The target is FAD assembly factor SdhE from Flavihumibacter solisilvae.

Target sequence: MDSNKQKIKDIMGYCTISPRMVTILERFFLKIARDEEIKELDDWMHECLEHDQLFDLMIDENRDGSLSAIIPMLRKIANRQAGTESRAKKIMRLLFGENS

Starting nanobody (VHH), numbered sequentially along the chain: QVQLVESGGGPVEAGGSLRLSCAASGRISSGYQLAWFRQAPGKEREFLSVLQRYDDRTSIADSVKGRFTMSRDPAKITVYLQMNGLKPEDTAVYYCAANRFLRLELSPEEEEYDDWGQGTQVTVSS

Folding the sequences together gives this model.
């Protein structure tokens, strides 16, 4: 049973992650993130509880050698979320004509 | 805001051992570093040890290497300093400190720590 993968999916139902942040997380755990990326990651972790919880679960997955399976899953989620947001913005423009 | 509470200090005879604890409460990020420092009377504060949560790396000052070890509770934000072979020159107030911001490197510099406990006194009699 892969309970941490399910916990990550559950958390991602309540928050969003950009494709850029997935790349930063991958680079961080590979020990190649740059100082500016570390700052962005730190800011992201402090934005909400769910982001910190995701980071904590990734620590566990990295310790267990399982992070390579988690990164592709997060990237897929991030890409889906970016597409959903884009469609929502398009609908808002069509409905409201948009200076919103 | 993070609150740090040190415990486990007290009087001890030379050659003895003590285990200090530091419990963190409040909102501390999962990217934390927790460190031990000490300050003897009339001296500057001295770095002893640091632990980084996300990879469990530790660093320990050369002056206490082999006698002091740092560890953490896997279930809580609590760190320990096991002190063996205590000497009168180890007499000091021992402080726990937290760096709440993410860093790749372990920091021995007290200026990098944002939150500090009130300290616990260790007194080693000769």
């Amino acid at each position: 049973m892969d309970s941490n993968k399910q916990k990550i999916k559950d958390i991602m139902g309540y928050c969003t992650i950009s494709p850029r942040m997935v790349t930063i997380l991958e680079r961080f755990f590979l020990k190649i993130a740059r100082d500016e990326e570390i700052k962005e990651l730190d800011d992201w972790m402090h934005e909400c509880l769910e982001h910190d919880q995701l980071f904590d679960l990734m620590i566990d997955e990295n310790r267990d050698g399982s992070l390579s399976a988690i990164i592709p899953m997060l990237r897929k989620i991030a890409n889906r979320q970016a597409g959903t947001e884009s469609r929502a913005k398009k609908i808002m423009r069509l409905l409201f004509g948009e200076n919103s | 805001q993070v609150q740090l509470v040190e415990s486990g200090g007290g009087p001890v005879e030379a050659g003895g051992s003590l285990r200090l604890s530091c419990a963190a409460s409040g909102r501390i990020s999962s990217g934390y570093q927790l460190a031990w420092f000490r300050q003897a009377p009339g001296k500057e504060r001295e770095f002893l040890s640091v632990l980084q949560r996300y990879d469990d790396r530790t660093s320990i000052a050369d002056s206490v290497k082999g006698r002091f070890t740092m560890s953490r509770d896997p279930a809580k934000i609590t760190v320990y300093l096991q002190m063996n072979g205590l000497k009168p020159e180890d007499t000091a107030v021992y402080y726990c400190a937290a760096n709440r911001f993410l860093r790749l490197e372990l920091s021995p510099e007290e200026e990098e720590y944002d939150d500090w406990g009130q300290g616990t006194q260790v007194t080693v009699s000769s």

Every structure and binding effect described here is a computed prediction, and none has been measured.

## Tyr54 to phenylalanine

What does Tyr54Phe do in the binder's CDR2 loop? Computed binding goes down, so the starting design remains the parent, the design on which new edits are made.

Tyr54 rests against the target's Phe28 and Ile59. Phenylalanine keeps those contacts and also reaches target Phe55, so the contacts alone don't explain why removing the hydroxyl is costly.

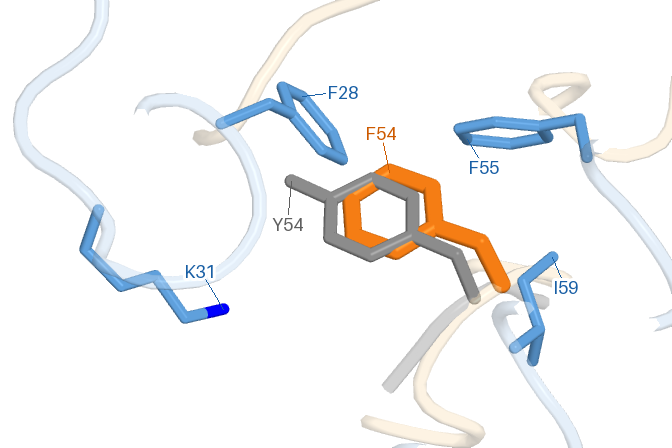
Tyr54Phe, with the old side chain in gray, the new one in orange, and target Phe28, Lys31, Phe55 and Ile59 in blue. Throughout, dashed lines are the polar contacts of just the one model drawn; a bond that most other predictions lack is treated as absent in the text.

## Leucine at 53, proline at 110

How does Arg53Leu/Glu110Pro fare? It scores far below the parent.

Arg53, in CDR2, forms salt bridges with Asp56 and Asp60 on a target helix and leans on Ile59 there, though it lies near the like charge of target Arg63. Glu110, in CDR3, has no lasting contact. The variant cannot be placed reliably on the target. Losing the positive charge is a plausible cause, but the proline may contribute.

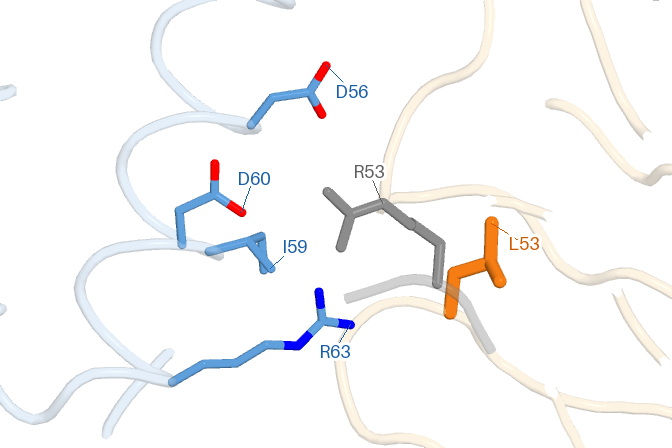
Arg53Leu beside target Asp56, Ile59, Asp60 and Arg63.

## Proline at 30, asparagine at 55

What comes of Ser30Pro/Asp55Asn? The result is a large predicted loss.

In CDR1, Ser30 hydrogen-bonds to target Asp52 through side chain and backbone, and touches target Asp56. Proline, with neither a hydroxyl nor a backbone NH, sits against target Met45 and Phe55 instead. In CDR2, neutral Asn55 gives up the salt bridge to target Lys31. Either loss of polar contact could matter.

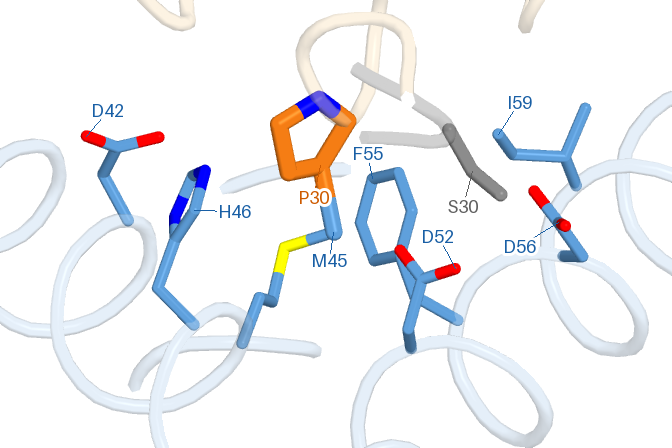
Ser30Pro with nearby target residues, including Met45, Asp52, Phe55 and Asp56.

## Leucine at 30, asparagine at 102

Where does Ser30Leu/Leu102Asn land? It is predicted to bind much worse than the parent.

Leu102, in CDR3, nestles among the target's Phe28, Ile38, Leu41, Asp42 and Phe55, with a backbone hydrogen bond to Asp42. Polar asparagine probably suits this largely hydrophobic patch poorly. However, the variant has no dependable binding geometry and also lacks Ser30's hydroxyl, so the effects can't be separated.

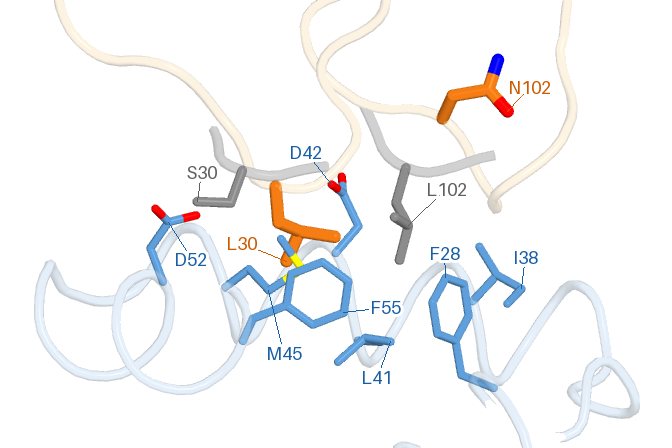
Ser30Leu/Leu102Asn laid onto the parent's pose, near target Phe28, Ile38, Leu41, Asp42, Asp52 and Phe55.

## Ser30 to tyrosine

And Ser30Tyr on its own? This edit is computed to be unfavorable.

Tyrosine lies against target His46, giving up serine's hydrogen bonding to target Asp52 and its contact with target Asp56. It still carries a hydroxyl, but at the end of a bulky ring that probably cannot fit where serine does.

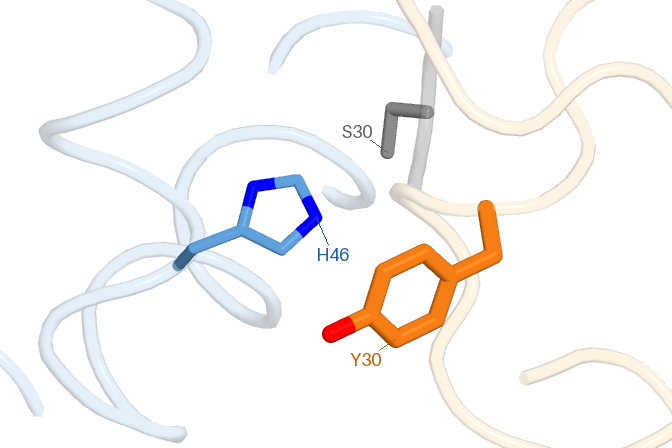
Ser30Tyr near target His46, with the old binder laid onto the new pose.

## Glycine at 53, proline at 102

What happens with Arg53Gly/Leu102Pro? Computed binding drops sharply.

The binder's placement becomes uncertain, leaving only the parent's contacts to reason from. Glycine removes the side chain that pairs with target Asp56 and Asp60. Proline constrains the CDR3 backbone beside target Asp42 and offers less reach into the hydrophobic patch. Both edits could be disruptive.

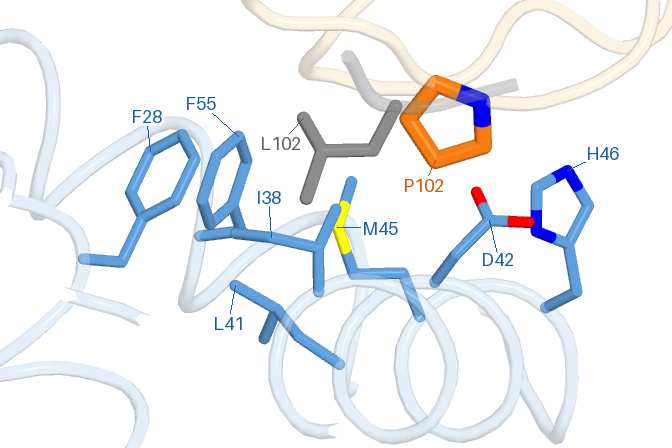
Leu102Pro laid onto the parent's pose, among target residues including Phe28, Ile38, Leu41, Asp42 and Phe55.

## Arg53 to tryptophan

How does the single edit Arg53Trp compare? It scores far below the parent.

Again no trustworthy complex emerges, and this time position 53 alone is responsible. Tryptophan is bulky, rigid and neutral, which suggests that the site beside target Asp56 and Asp60 favors arginine's charge, its flexibility, or both.

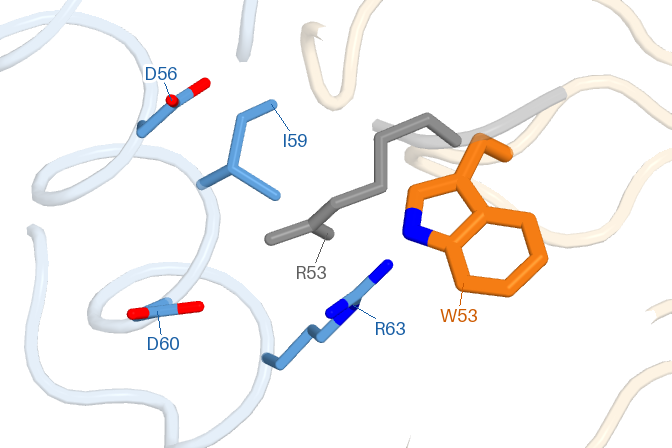
Arg53Trp next to target Asp56, Ile59, Asp60 and Arg63.

## Tyrosine at 53, glutamate at 56

What is the effect of Arg53Tyr/Asp56Glu in CDR2? The pair brings a large predicted loss.

In the parent, the binder's own Asp56 forms a salt bridge with target Arg63. Glutamate keeps that charge on a longer arm, whereas tyrosine cannot reproduce Arg53's salt bridges. Position 53 is the likelier cause given the tryptophan result, but the modelled complex is too uncertain to confirm it.

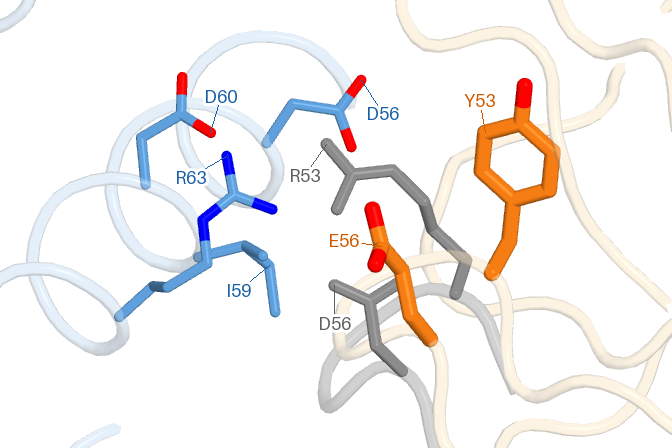
The binder's Arg53Tyr/Asp56Glu facing target Asp56, Ile59, Asp60 and Arg63.

## Glutamine at 54, glutamate at 55

Which way does Tyr54Gln/Asp55Glu move the prediction? Computed binding goes down.

Gln54 still meets target Phe28 and Ile59, and Glu55 keeps the salt bridge to target Lys31 while also lying against it. With the contacts preserved, there is no clear explanation, although glutamine may cover hydrophobic neighbors less well than a ring does.

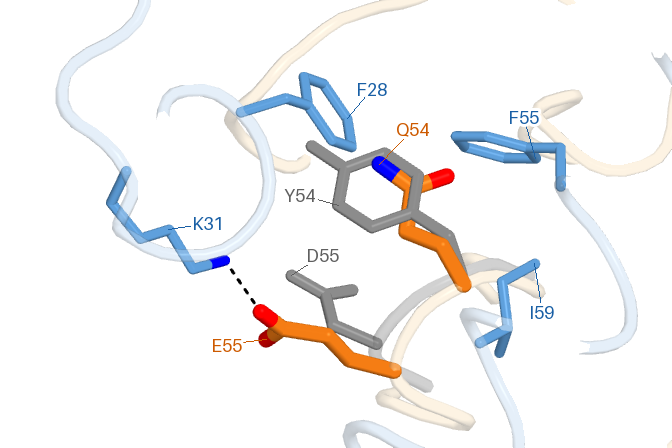
Tyr54Gln/Asp55Glu with target Phe28, Lys31, Phe55 and Ile59.

## Tyrosines at 53 and 56

What about Arg53Tyr/Asp56Tyr? This variant is computed to be strongly unfavorable.

It settles into no reliable position on the target. The parent's CDR2 offers a positive charge to target Asp56 and Asp60 and a negative one to target Arg63. Neutral rings erase that complementary pattern, which plausibly accounts for the result.

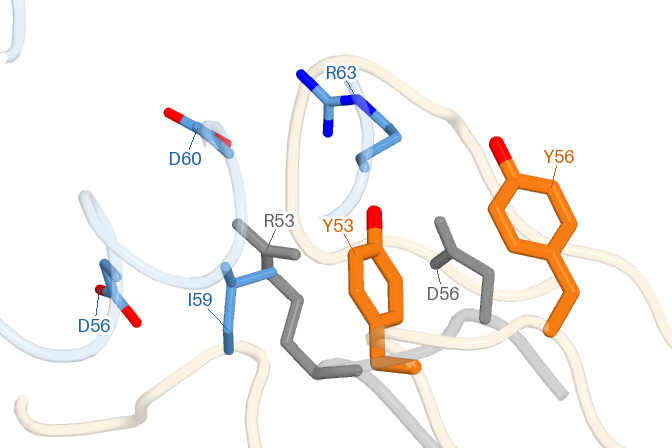
The binder's Arg53Tyr/Asp56Tyr opposite target Asp56, Ile59, Asp60 and Arg63.

## Arginine at 30, asparagine at 100

How does the binder respond to Ser30Arg/Arg100Asn? It is predicted to bind worse.

Arg30 lies along target Asp56 and Ile59 without serine's hydrogen bonds to target Asp52. In CDR3, Arg100 only grazes target Asp42 and His46, while Asn100 makes a backbone hydrogen bond to that histidine. Binder Tyr32 also gains packing and a hydrogen bond there. These additions apparently don't offset what the paired edits give up.

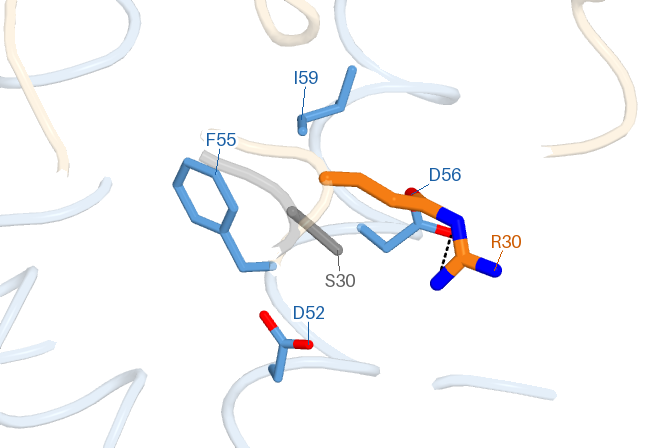
Ser30Arg beside target Asp52, Phe55, Asp56 and Ile59.

## Ser30 to leucine

What does Ser30Leu do by itself? It scores below the parent.

Leucine leaves target Asp52 to touch target Asp56 and Ile59, with a backbone hydrogen bond to that Asp56. Its neighbors adjust: binder Arg27 bonds to target Asp52 and the Met45 backbone, while target Asp56 gains a hydrogen bond from binder Ser29 and loses its salt bridge with binder Arg53. No single change clearly explains the result. The drop is milder than for Ser30Leu/Leu102Asn, implying that Leu102Asn adds a cost in that pair.

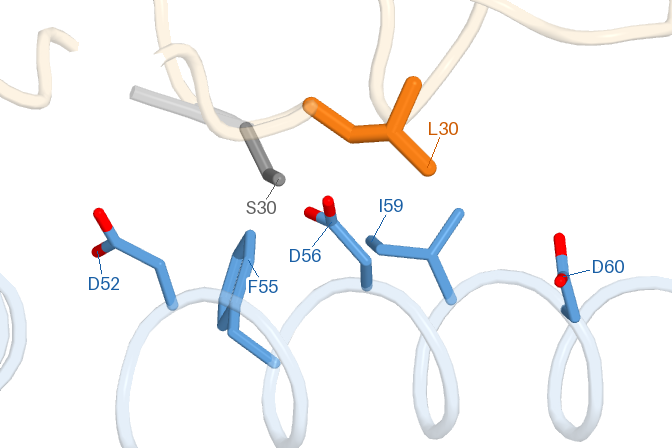
Ser30Leu with target Asp52, Phe55, Asp56, Ile59 and Asp60.

## Asp56 to serine

What follows from Asp56Ser in the binder? The edit gives a predicted loss.

The salt bridge to target Arg63 disappears, and the short, neutral serine finds no stable partner. A negative charge may be especially useful here, because binder Arg53 and framework Arg72 both sit close to that same target arginine.

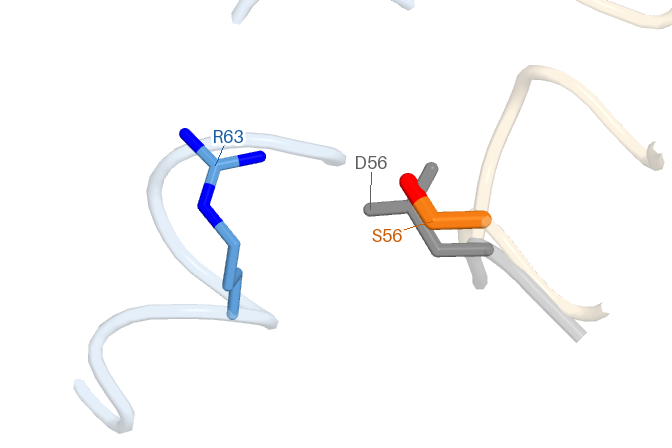
The binder's Asp56Ser beside target Arg63.

## Phe101 to asparagine

How does Phe101Asn play out in CDR3? Computed binding falls.

Phe101 presses against target Asp42, which the smaller asparagine hardly reaches, so the lost ring contact may be part of the cost. CDR1 changes too: binder Ser30 lets go of target Asp52 and Asp56, while binder Arg27 picks up a salt bridge to target Asp52 and contact with target Leu49.

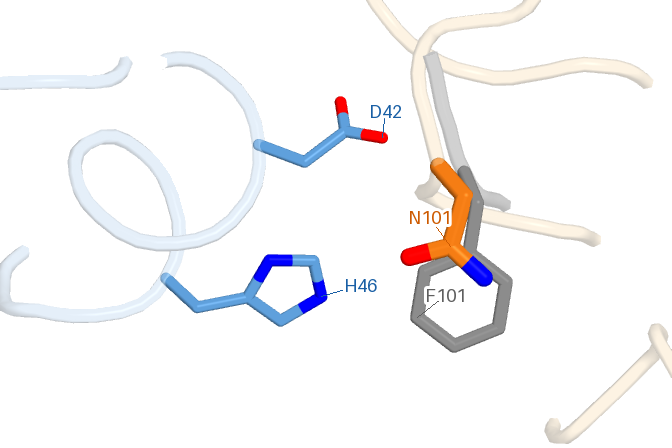
Phe101Asn near target Asp42 and His46.

## Phe101 to histidine

And Phe101His, at the same spot? It is predicted to bind better, and this variant becomes the parent.

Histidine keeps a ring against target Asp42 and adds a hydrogen bond to it. A ring that can donate such a bond plausibly suits a carboxylate better than either phenylalanine or a short amide.

Elsewhere, binder Arg27 gains contact with target Leu49 and a salt bridge to target Asp52. Binder Ser30 trades its bonds to Asp52 for a backbone hydrogen bond to target Asp56, which loses its salt bridge with binder Arg53. Those starting contacts are evidently not all indispensable.

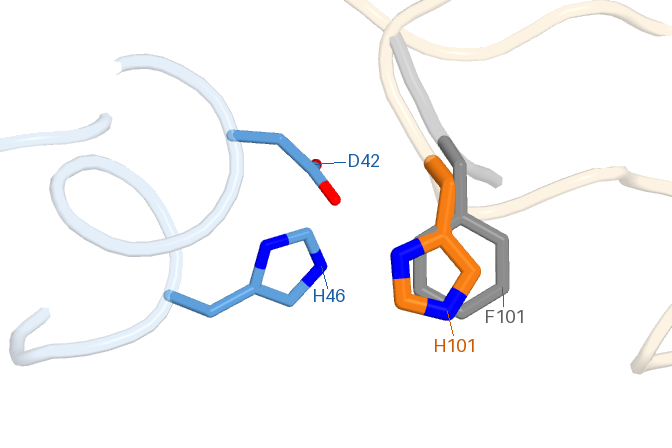
Phe101His near target Asp42 and His46.

## Arginine at 101, proline at 107

What does His101Arg/Ser107Pro do to the new parent? Computed binding goes down steeply.

Arg101 forms a salt bridge with target Asp42 in place of histidine's packing and hydrogen bond, and binder Ser30 loses its backbone bond to target Asp56. Position 107 has no persistent target contact before or after, though proline could reshape CDR3. Either edit may be responsible, and a new salt bridge clearly guarantees no predicted gain.

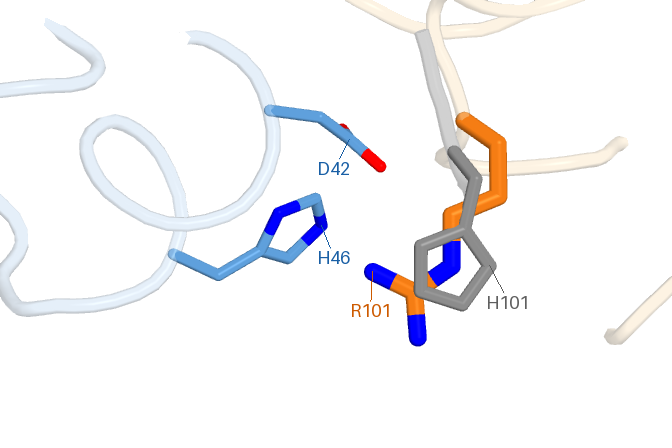
His101Arg with target Asp42 and His46.

## Serine at 100, tyrosine at 104

How does Arg100Ser/Leu104Tyr compare? It scores above the parent, and both CDR3 edits are carried forward alongside His101.

In the parent, Leu104 touches only target Ile38. Tyrosine keeps that contact, spreads across target Phe28, Lys31 and Ala33, and hydrogen-bonds to the backbone of Phe28 and Ala33. Ser100 merely brushes target Asp42 and His46, giving up the backbone hydrogen bond that Arg100 makes to His46 in this parent.

Binder Tyr54 gains contact with target Phe55 and binder Asp55 regains its salt bridge to target Lys31, while binder Ser30 releases target Phe55 and Asp56. Tyrosine's combination of a broad ring and a bonding tip is an appealing explanation, but neither edit is tested alone.

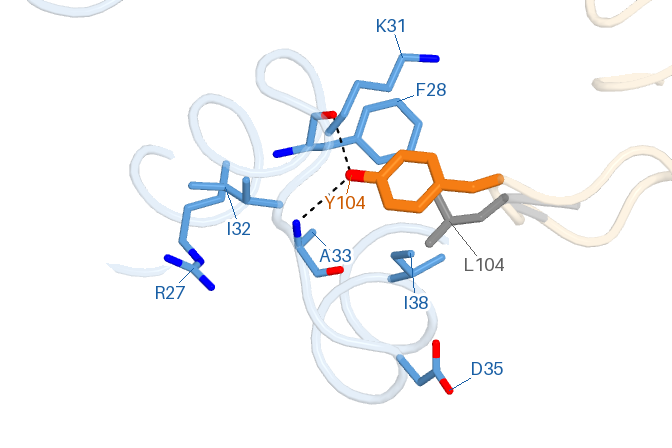
Leu104Tyr among target residues including Phe28, Lys31, Ala33 and Ile38.

## Leu102 to lysine

What happens with Leu102Lys? The predicted loss is large, and the parent keeps its leucine.

Lysine still touches target Phe28 and Asp42 and reaches Met45 and Phe55, but loses Ile38, Leu41 and the backbone hydrogen bond to Asp42. Binder Tyr54 also loses target Phe55, and binder Asp56 its salt bridge to target Arg63. The lysine forms no salt bridge with Asp42, so its charge probably sits uncompensated in a hydrophobic patch.

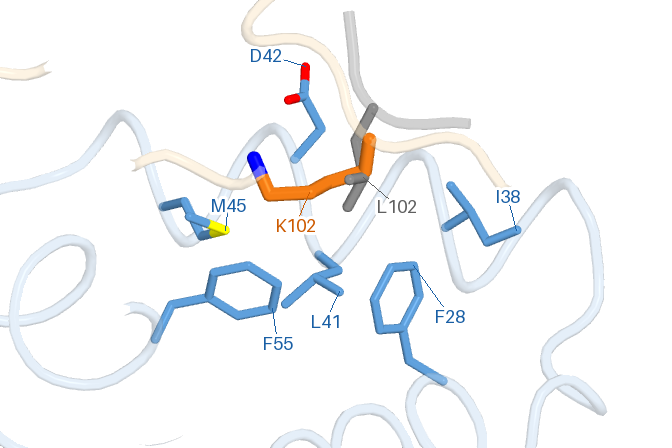
Leu102Lys among target Phe28, Ile38, Leu41, Asp42, Met45 and Phe55.

## What SdhE wants from a binder

The best design is Arg100Ser/Phe101His/Leu104Tyr. It is predicted to bind far better than the starting nanobody, with a confidently modelled interface.

Final sequence: QVQLVESGGGPVEAGGSLRLSCAASGRISSGYQLAWFRQAPGKEREFLSVLQRYDDRTSIADSVKGRFTMSRDPAKITVYLQMNGLKPEDTAVYYCAANSHLRYELSPEEEEYDDWGQGTQVTVSS

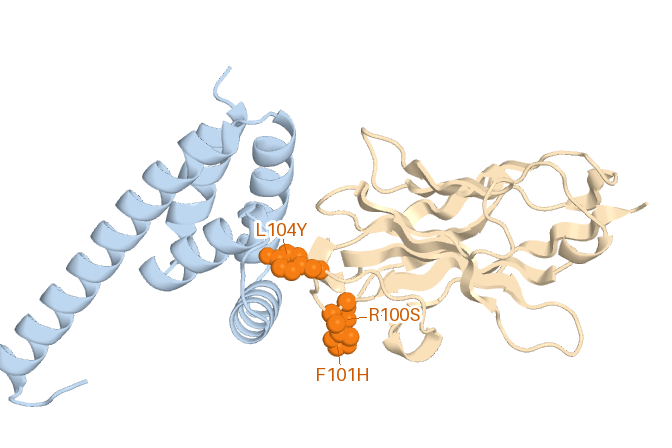
The whole final complex, with the target in pale blue, the binder in pale orange, and the side chains changed by Arg100Ser/Phe101His/Leu104Tyr as orange spheres.

In CDR3, the predictions favor hydrophobic leucine at 102, seated against target Phe28, Ile38 and Leu41 with a backbone bond to Asp42. They favor tyrosine at 104, tested together with serine at 100, where it extends that packing and bonds to the target backbone. Histidine is preferred at 101, although in the final complex it is binder Tyr32, rather than His101, that joins Leu102 at target Asp42.

In CDR2, they favor tyrosine at 54 against target Phe28, Phe55 and Ile59, and acidic residues at 55 and 56 facing target Lys31 and Arg63. They also favor keeping Arg53. It is not among the final design's main contacts, yet every variant that replaces it in the starting design scores far lower.

In CDR1, small, polar serine is preferred at 30, even though binder Arg27, Ile28 and Ser29 end up supplying the bonds to target Asp52.

The predictions argue against polar or charged side chains at 102, bulky ones at 30, and stripping CDR2 of its complementary charges. Variants that introduce proline also score poorly, though each carries another edit that could share the blame.